Target, a TusA family sulfurtransferase from a Gammaproteobacteria bacterium: MNPDKNTLDTIGLLCPIPLIRAQDFVRELAPGTKFLLLASDPGVYYDIPAWCRMHGHELVSVEETQSECVIQMWIQTANKA

Starting antibody Fv: VH: EVQLQESGAELVRPGTSVKMSCKAAGYTFTVTFIGWVKQRPGHGLEWIGDILVKHSYTNYNEKFKGKATLTADTSSSTAYMQLSSLTSEDSALYYCARLSIILGDALAYWGQGTLVTVSA VL: DIVMTQSPASLSASVGETVTITCRASENIDKFLTWYQQKQGKSPQLLVYNANNLFEGVPSRFSGSGSGTQFSLKINSLQPEDFGSYYCQHRDYYLSTFGTGTKLEIK

Predicted starting complex, target first:
Amino acid sequence: MNPDKNTLDTIGLLCPIPLIRAQDFVRELAPGTKFLLLASDPGVYYDIPAWCRMHGHELVSVEETQSECVIQMWIQTANKA
Amino acid sequence: EVQLQESGAELVRPGTSVKMSCKAAGYTFTVTFIGWVKQRPGHGLEWIGDILVKHSYTNYNEKFKGKATLTADTSSSTAYMQLSSLTSEDSALYYCARLSIILGDALAYWGQGTLVTVSA
Amino acid sequence: DIVMTQSPASLSASVGETVTITCRASENIDKFLTWYQQKQGKSPQLLVYNANNLFEGVPSRFSGSGSGTQFSLKINSLQPEDFGSYYCQHRDYYLSTFGTGTKLEIK
Repeated sequence: MNPDKNTLDTIGLLCPIPLIRAQDFVRELAPGTKFLLLASDPGVYYDIPAWCRMHGHELVSVEETQSECVIQMWIQTANKA
Repeated sequence: EVQLQESGAELVRPGTSVKMSCKAAGYTFTVTFIGWVKQRPGHGLEWIGDILVKHSYTNYNEKFKGKATLTADTSSSTAYMQLSSLTSEDSALYYCARLSIILGDALAYWGQGTLVTVSA
Repeated sequence: DIVMTQSPASLSASVGETVTITCRASENIDKFLTWYQQKQGKSPQLLVYNANNLFEGVPSRFSGSGSGTQFSLKINSLQPEDFGSYYCQHRDYYLSTFGTGTKLEIK
């Protein structure tokens, strides 16, 4: 587990802010890097998959906690061609 | 494994409403989006709309706004579709399907369909 | 609204032949295209997502290709179970549109 360095916490932020933060976050990551997006706004279920498809990122997995409604998205950044 | 069970066939009169169900039974690790699709003979597949069950967020095909109403019961992961003001053009097979956001928003798992027949 | 047009609308072929079905989008949809198969009397089934990714359990004789406005589904060495209808679908954000469909019949 690689906490804080590859985790982007957007809990409490409303869309489109989690997407904007994710766009900035991936600028600092090497190609093919996995990171965890934490969110609480269900709008990320729409924004993030579309963003991944547009930029060649892979949405690896999505989970949501039952009691706290924390959305967890594992994303792998695009491999440069 | 995700399985979708749709409610049974409906024979209904014009001008009435019908409500059908789609129960998603599966493992707890992914959020359930349920899409609804209409199929009439000769008309192919038509997207009606989808709902994020746990959060009740809906999107509708503009053609079905006012015709279809999507709802959900979050405690049982069951989605519902109500069709109102029925006409013969609403006679069709109606599918629910689980939309998978990790598979490019594809409808990955489909129910067996609910046949609705609107007859005077 | 984006219009998805499939061609041909109907196609007759023999077991063992290779066929190609096309889907044309009225505007650039990048790779946001999905293919489904519907056998007679059955529910649709996912074949290909994001233009060229084969869904689990789909035979390798199926392949998808294309981007932008022109997409193809190729079926190598047709088997008896491949006859039925094929639909493409585009979804972008909150909107979804199915193609017009292609019926693949046994010659």

The site centred on a helical stretch of the target, Pro42 to Met54, and the neighbouring strand around Glu64. At the start, VH covered Tyr45 and the strand, with salt bridges from VH Lys54 to Glu64 and from VH Asp105 to Arg53. VL lay against Tyr46, Ala50, Arg53 and Met54. Antibody residues are marked VH or VL and numbered sequentially along each chain; unmarked residues are the target's. All complexes were modelled, and the binding outcomes drawn from them are predictions, not measurements.

VL D30F was predicted to improve binding. VL Asp30 had only grazed Met54, whereas the phenylalanine rested against it, and an aromatic ring probably suits that nonpolar thioether better than a carboxylate does. This mutant became the current lead.

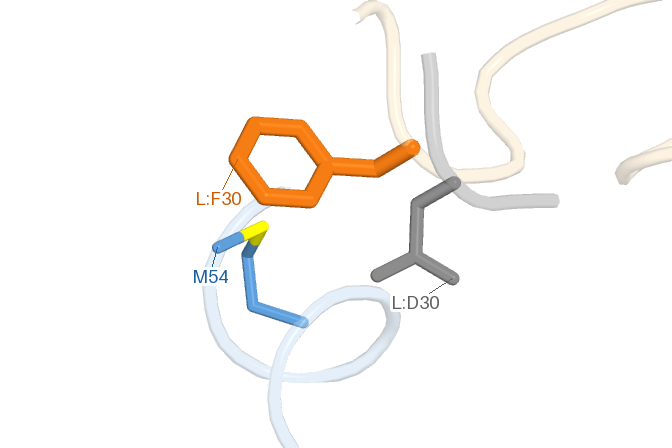
VL D30F beside Met54, with the old side chain in gray, the new one in orange and the target's residues in blue. Throughout, dashed lines are the polar contacts of just the one model drawn; the description keeps to bonds found in a majority of the models.

The combination of VH F33I, VH L52V and VL F32S ranked far higher. All three side chains became smaller. VH Ile33 kept Tyr45 but gave up Tyr46, which VH Val52 now reached alongside Tyr45. VL Ser32 traded the ring's contacts with Arg53 and Met54 for a hydrogen bond to Arg53. Nearby, VH Asp50 gained a hydrogen bond to Tyr46, and VH Tyr57 reached Gly43. Removing bulk may have let the helix settle more snugly, though no single mutation could be credited. All three were carried forward.

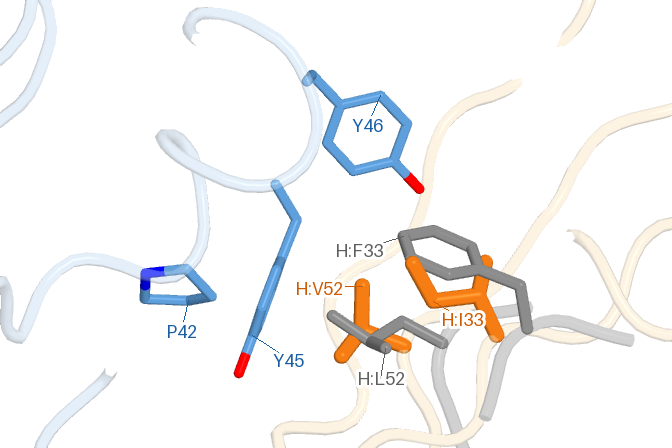
VH L52V and VH F33I with Pro42, Tyr45 and Tyr46.

VH V31I was predicted to be harmless but no help. The valine already touched Tyr45 and Glu63, and isoleucine added Val62 and Glu64. The wider contact brought no evident benefit, so valine stayed.

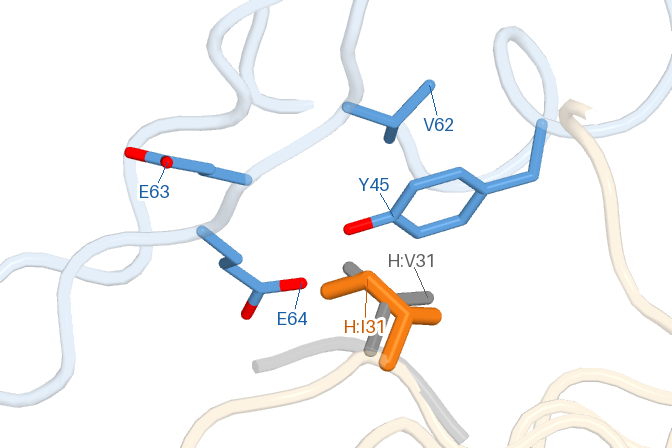
VH V31I with Tyr45, Val62, Glu63 and Glu64.

A mutant carrying VH I102L, VH D105E and VL F30S ranked about level with the current lead. VH Leu102 spread from Ser61 to Leu59 and Val60, and VH Glu105 kept the Arg53 salt bridge while also touching Pro49. However, VL Ser30 lost Met54, and VL Arg91 came away from Tyr46. Gains and losses may have cancelled, and the mutant was not kept.

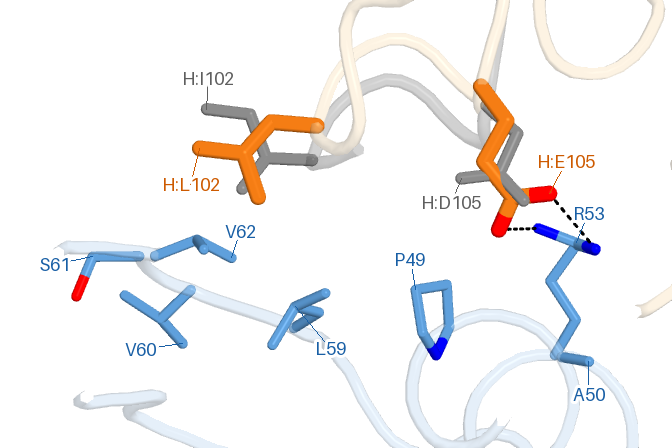
VH I102L and VH D105E with Pro49, Arg53 and the strand from Leu59 to Val62.

Together, VH N59D, VH I101R and VH D105T were predicted to impair binding severely. The mutant could not be placed reliably on the target, so only the old contacts offered clues. VH Ile101 had filled a hydrophobic patch formed by Tyr45, Pro49, Leu59 and Val62, an unlikely home for a charge. Threonine could not replace the salt bridge from VH Asp105 to Arg53, and VH Asn59 had lain against Tyr46. Any of the three could have contributed.

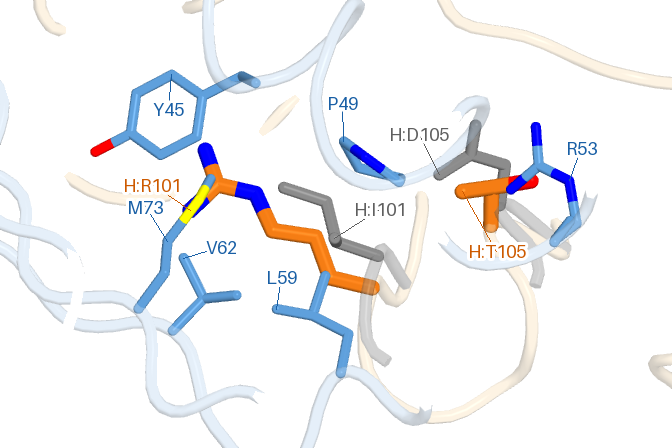
VH I101R and VH D105T, laid onto the current lead's pose, with Tyr45, Pro49, Arg53, Leu59 and Val62.

With VH I33L, VH G104F and VL F30W, the Fv underperformed badly in silico. VH Leu33 only brushed Tyr45 and Tyr46, where isoleucine had sat firmly on Tyr45. VL Trp30 retained Met54. VH Phe104 pressed a ring against Arg53, which glycine had hardly touched, while VL Arg91 left Tyr46 and came close to Arg53, pairing two positive charges. Looser packing at Tyr45 and crowding around Arg53 were both plausible causes.

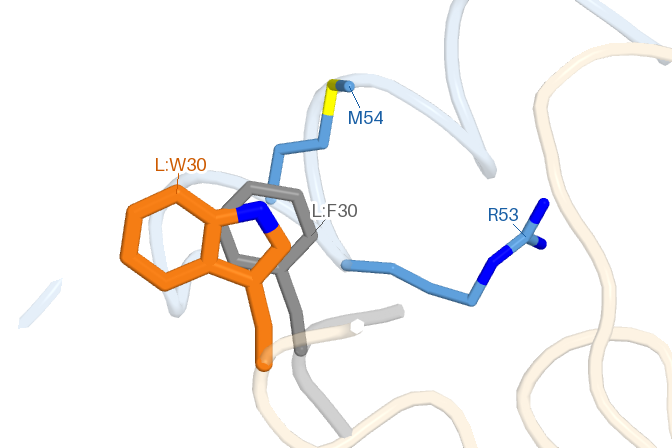
VL F30W with Arg53 and Met54.

VH K54R was neutral by the score. Like lysine, arginine formed a salt bridge with Glu64 and a hydrogen bond to the Thr65 backbone, and it also reached Cys69 and the Gln66 backbone. The shared positive charge was probably what counted, and lysine was retained.

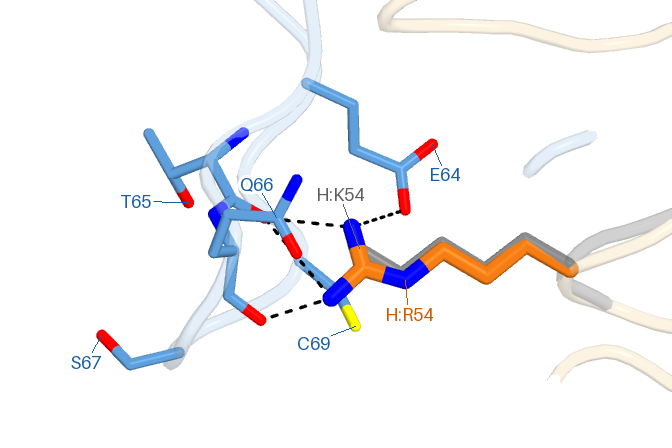
VH K54R with Glu64, Thr65, Gln66 and Cys69.

The trio of VH D105E, VL K31N and VL D92L outperformed the current lead in silico. The longer VH Glu105 again held Arg53 and touched Pro49. Neither VL Lys31 nor VL Asp92 had made a lasting contact, but VL Asn31 hydrogen-bonded to Arg53 through both backbone and side chain, and VL Leu92 rested on Ala50. Arg53 also gained hydrogen bonds from the VH Gly104 backbone and VL Asn50, while losing those from VL Ser32 and the VL Arg91 backbone. A neutral amide plausibly suited this arginine better than a lysine did, and leucine matched the nonpolar alanine, though the contributions were not separated. This mutant became the current lead.

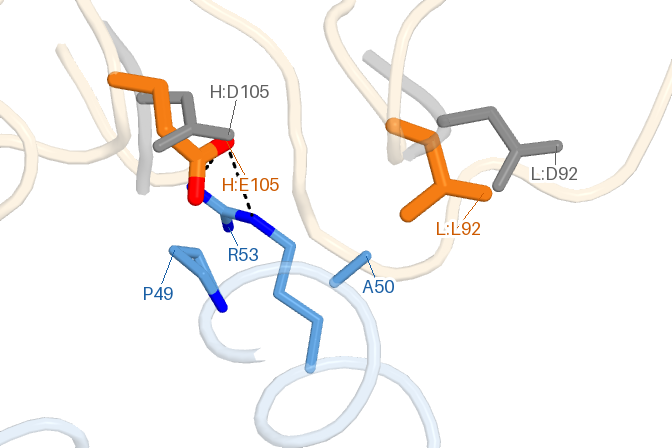
VH D105E and VL D92L with Pro49, Ala50 and Arg53.

On its own, VH Y57I was predicted to be very harmful. The tyrosine had spanned Pro42, Gly43 and Tyr46, but isoleucine reached only Pro42. VH Ile33 also lost Tyr45 and VH Thr30 lost its hydrogen bond to Glu63, although VL Tyr94 gained one to Asp47. The broad, flat ring seemed to seat the antibody on this end of the helix in a way a branched side chain could not.

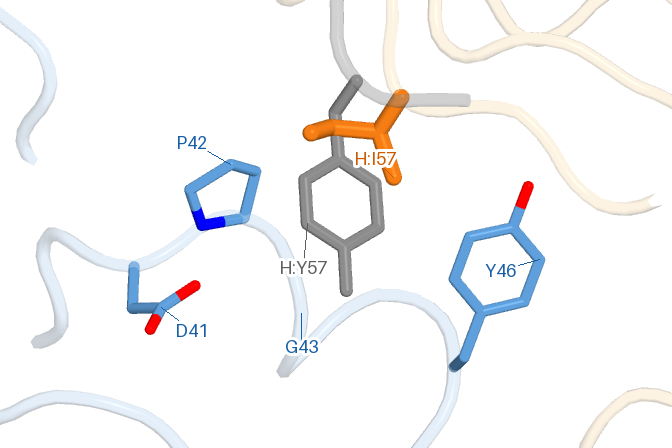
VH Y57I with Asp41, Pro42, Gly43 and Tyr46.

Combining VH V31I, VH I102L and VL N52D left predicted binding essentially unchanged. VH Ile31 again added Val62 and Glu64, and VH Leu102 added Leu59 and Val62, while VL position 52 made no stable contact with either side chain. VH Ile101 slipped off Pro49, and VH Gly104 lost its hydrogen bond to Arg53. More coverage of the strand again brought no net gain, and the current lead stood.

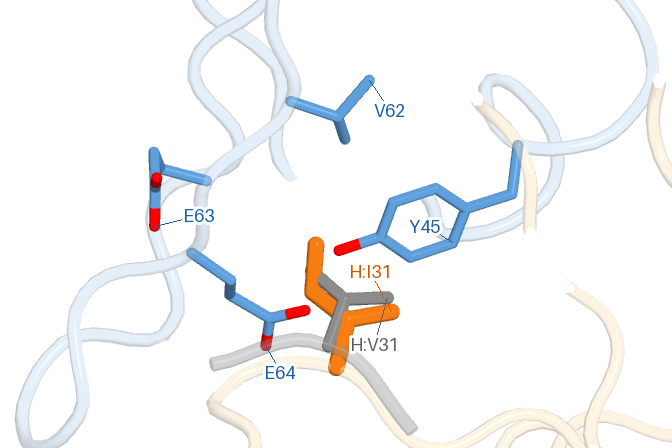
VH V31I against Tyr45 and the strand from Val62 to Glu64.

The mutant with VH G104Y, VL S32K and VL L92K was far inferior by the score and yielded no trustworthy complex. VH Gly104 and VL Ser32 had been small residues right against Arg53, and VL Leu92 had covered Ala50. A bulky ring and two new positive charges around the arginine could have caused both crowding and repulsion.

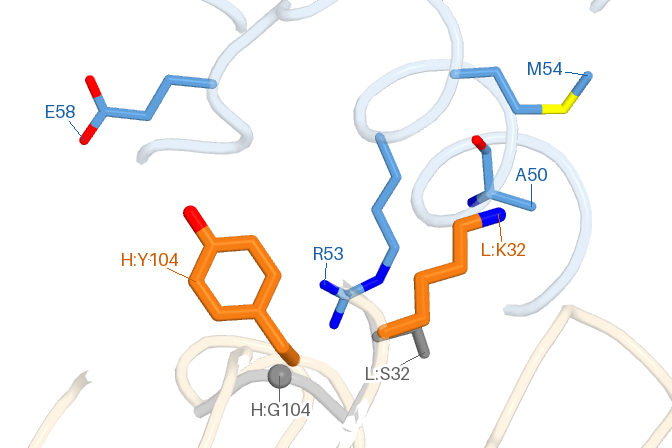
VH G104Y and VL S32K, laid onto the current lead's pose, with Ala50, Arg53, Met54 and Glu58.

VH I33L, VL F30Y and VL Y93R together ranked much lower, and the binding mode was again uncertain. The replaced residues had all made packing contacts: VH Ile33 with Tyr45, VL Phe30 with Met54, and VL Tyr93 with Asp47, Ala50 and Met54. Arginine might have fitted that last, largely nonpolar surface poorly, despite the nearby aspartate. Both mutants containing VH I33L fared badly, but both also altered VL Phe30 and another position, so the blame could not be assigned.

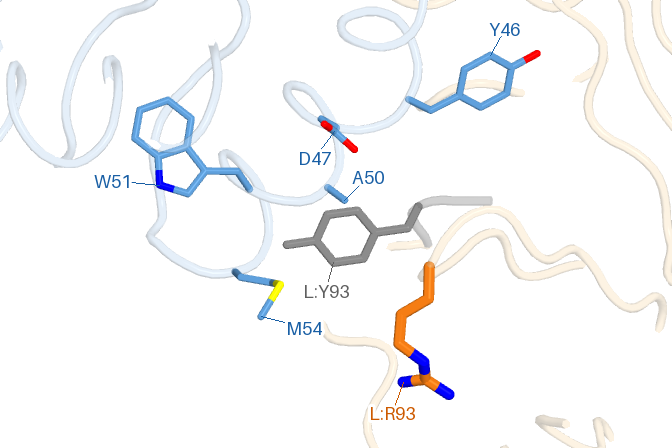
VL Y93R, laid onto the current lead's pose, with Tyr46, Asp47, Ala50, Trp51 and Met54.

A mutant bearing VH I102P, VL S32F and VL L92D was predicted to impair binding greatly. VH Pro102 lost the contact with Ser61 and may have constrained its loop. The two VL mutations restored starting residues: VL Phe32 lay on Arg53 and Met54 again, and VL Asp92 scarcely reached Ala50. Arg53 lost hydrogen bonds from VH Gly104 and the VL Asn31 side chain, though it regained one from the VL Arg91 backbone. The returning ring may have disturbed the polar groups around it.

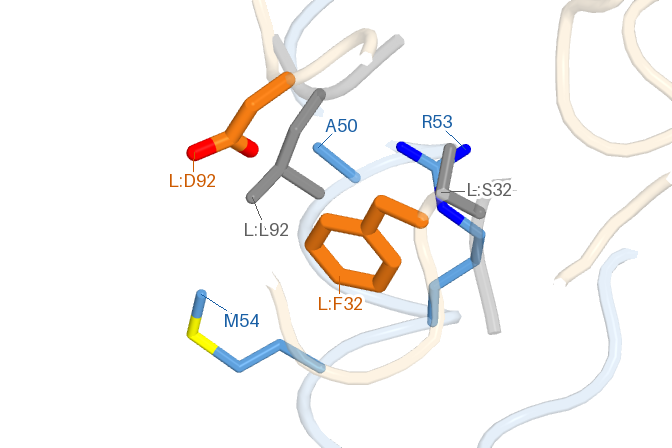
VL S32F and VL L92D with Ala50, Arg53 and Met54.

The set VH G104D, VH E105A and VL N31D underperformed by a wide margin in silico. VH Asp104 made a new salt bridge to Arg53 in place of glycine's backbone hydrogen bond. However, VH Ala105 lost both the existing bridge and Pro49, and VL Asp31 no longer engaged the target. Acidic groups near Arg53 were evidently not enough, which suggested that their exact placement mattered.

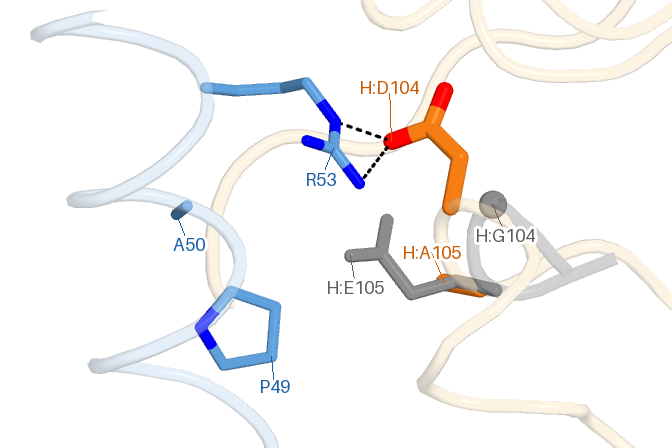
VH E105A and VH G104D with Pro49, Ala50 and Arg53.

VH V31I, tested alone on the current lead, ranked about the same. Isoleucine once more extended beyond Tyr45 and Glu63 to Val62 and Glu64, while VH Ile101 lost Pro49. Either branched residue appeared acceptable here, and valine remained.

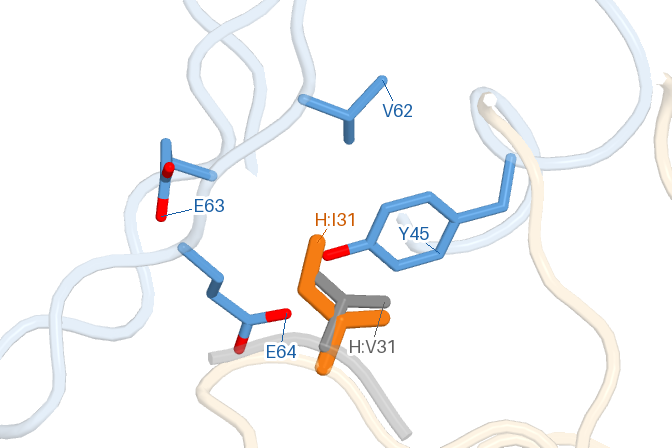
VH V31I beside Tyr45, Val62, Glu63 and Glu64.

The best design overall carried VH F33I, L52V and D105E, together with VL D30F, K31N, F32S and D92L. It ranked far higher than the starting Fv, and its interface was modelled with confidence.

Final sequence: VH: EVQLQESGAELVRPGTSVKMSCKAAGYTFTVTIIGWVKQRPGHGLEWIGDIVVKHSYTNYNEKFKGKATLTADTSSSTAYMQLSSLTSEDSALYYCARLSIILGEALAYWGQGTLVTVSA VL: DIVMTQSPASLSASVGETVTITCRASENIFNSLTWYQQKQGKSPQLLVYNANNLFEGVPSRFSGSGSGTQFSLKINSLQPEDFGSYYCQHRLYYLSTFGTGTKLEIK

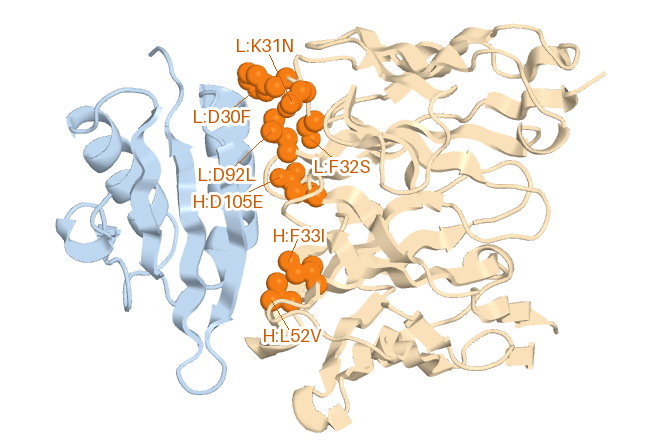
The whole final complex, with the target in pale blue, the antibody in pale orange and side chains that differ from the start as orange spheres.

The predictions favored close packing along the target's helix. The clearest need was an aromatic ring at VH Tyr57, across Pro42, Gly43 and Tyr46. Tyr45 was best served by branched hydrophobic residues (VH Ile33, Val52 and Ile101), and Tyr46 by a hydrogen bond from VH Asp50. Further along, Ala50 and Met54 suited nonpolar surfaces from VL Phe30, Leu92 and Tyr93.

At Arg53, the models preferred a well-placed acid at VH Glu105, neutral hydrogen-bonding partners at VL Asn31 and Asn50, and small residues at VH Gly104 and VL Ser32. At Glu64, either lysine or arginine at VH position 54 supplied the countercharge, while extra contact with the strand from VH positions 31 and 102 brought no predicted gain. The changes to avoid were loss of the VH Tyr57 ring and, on the weaker evidence of combined mutations, replacing VH Gly104 or VH Ile33, removing the acid at VH position 105, adding bulk or positive charge beside Arg53, and putting charges on the hydrophobic patches.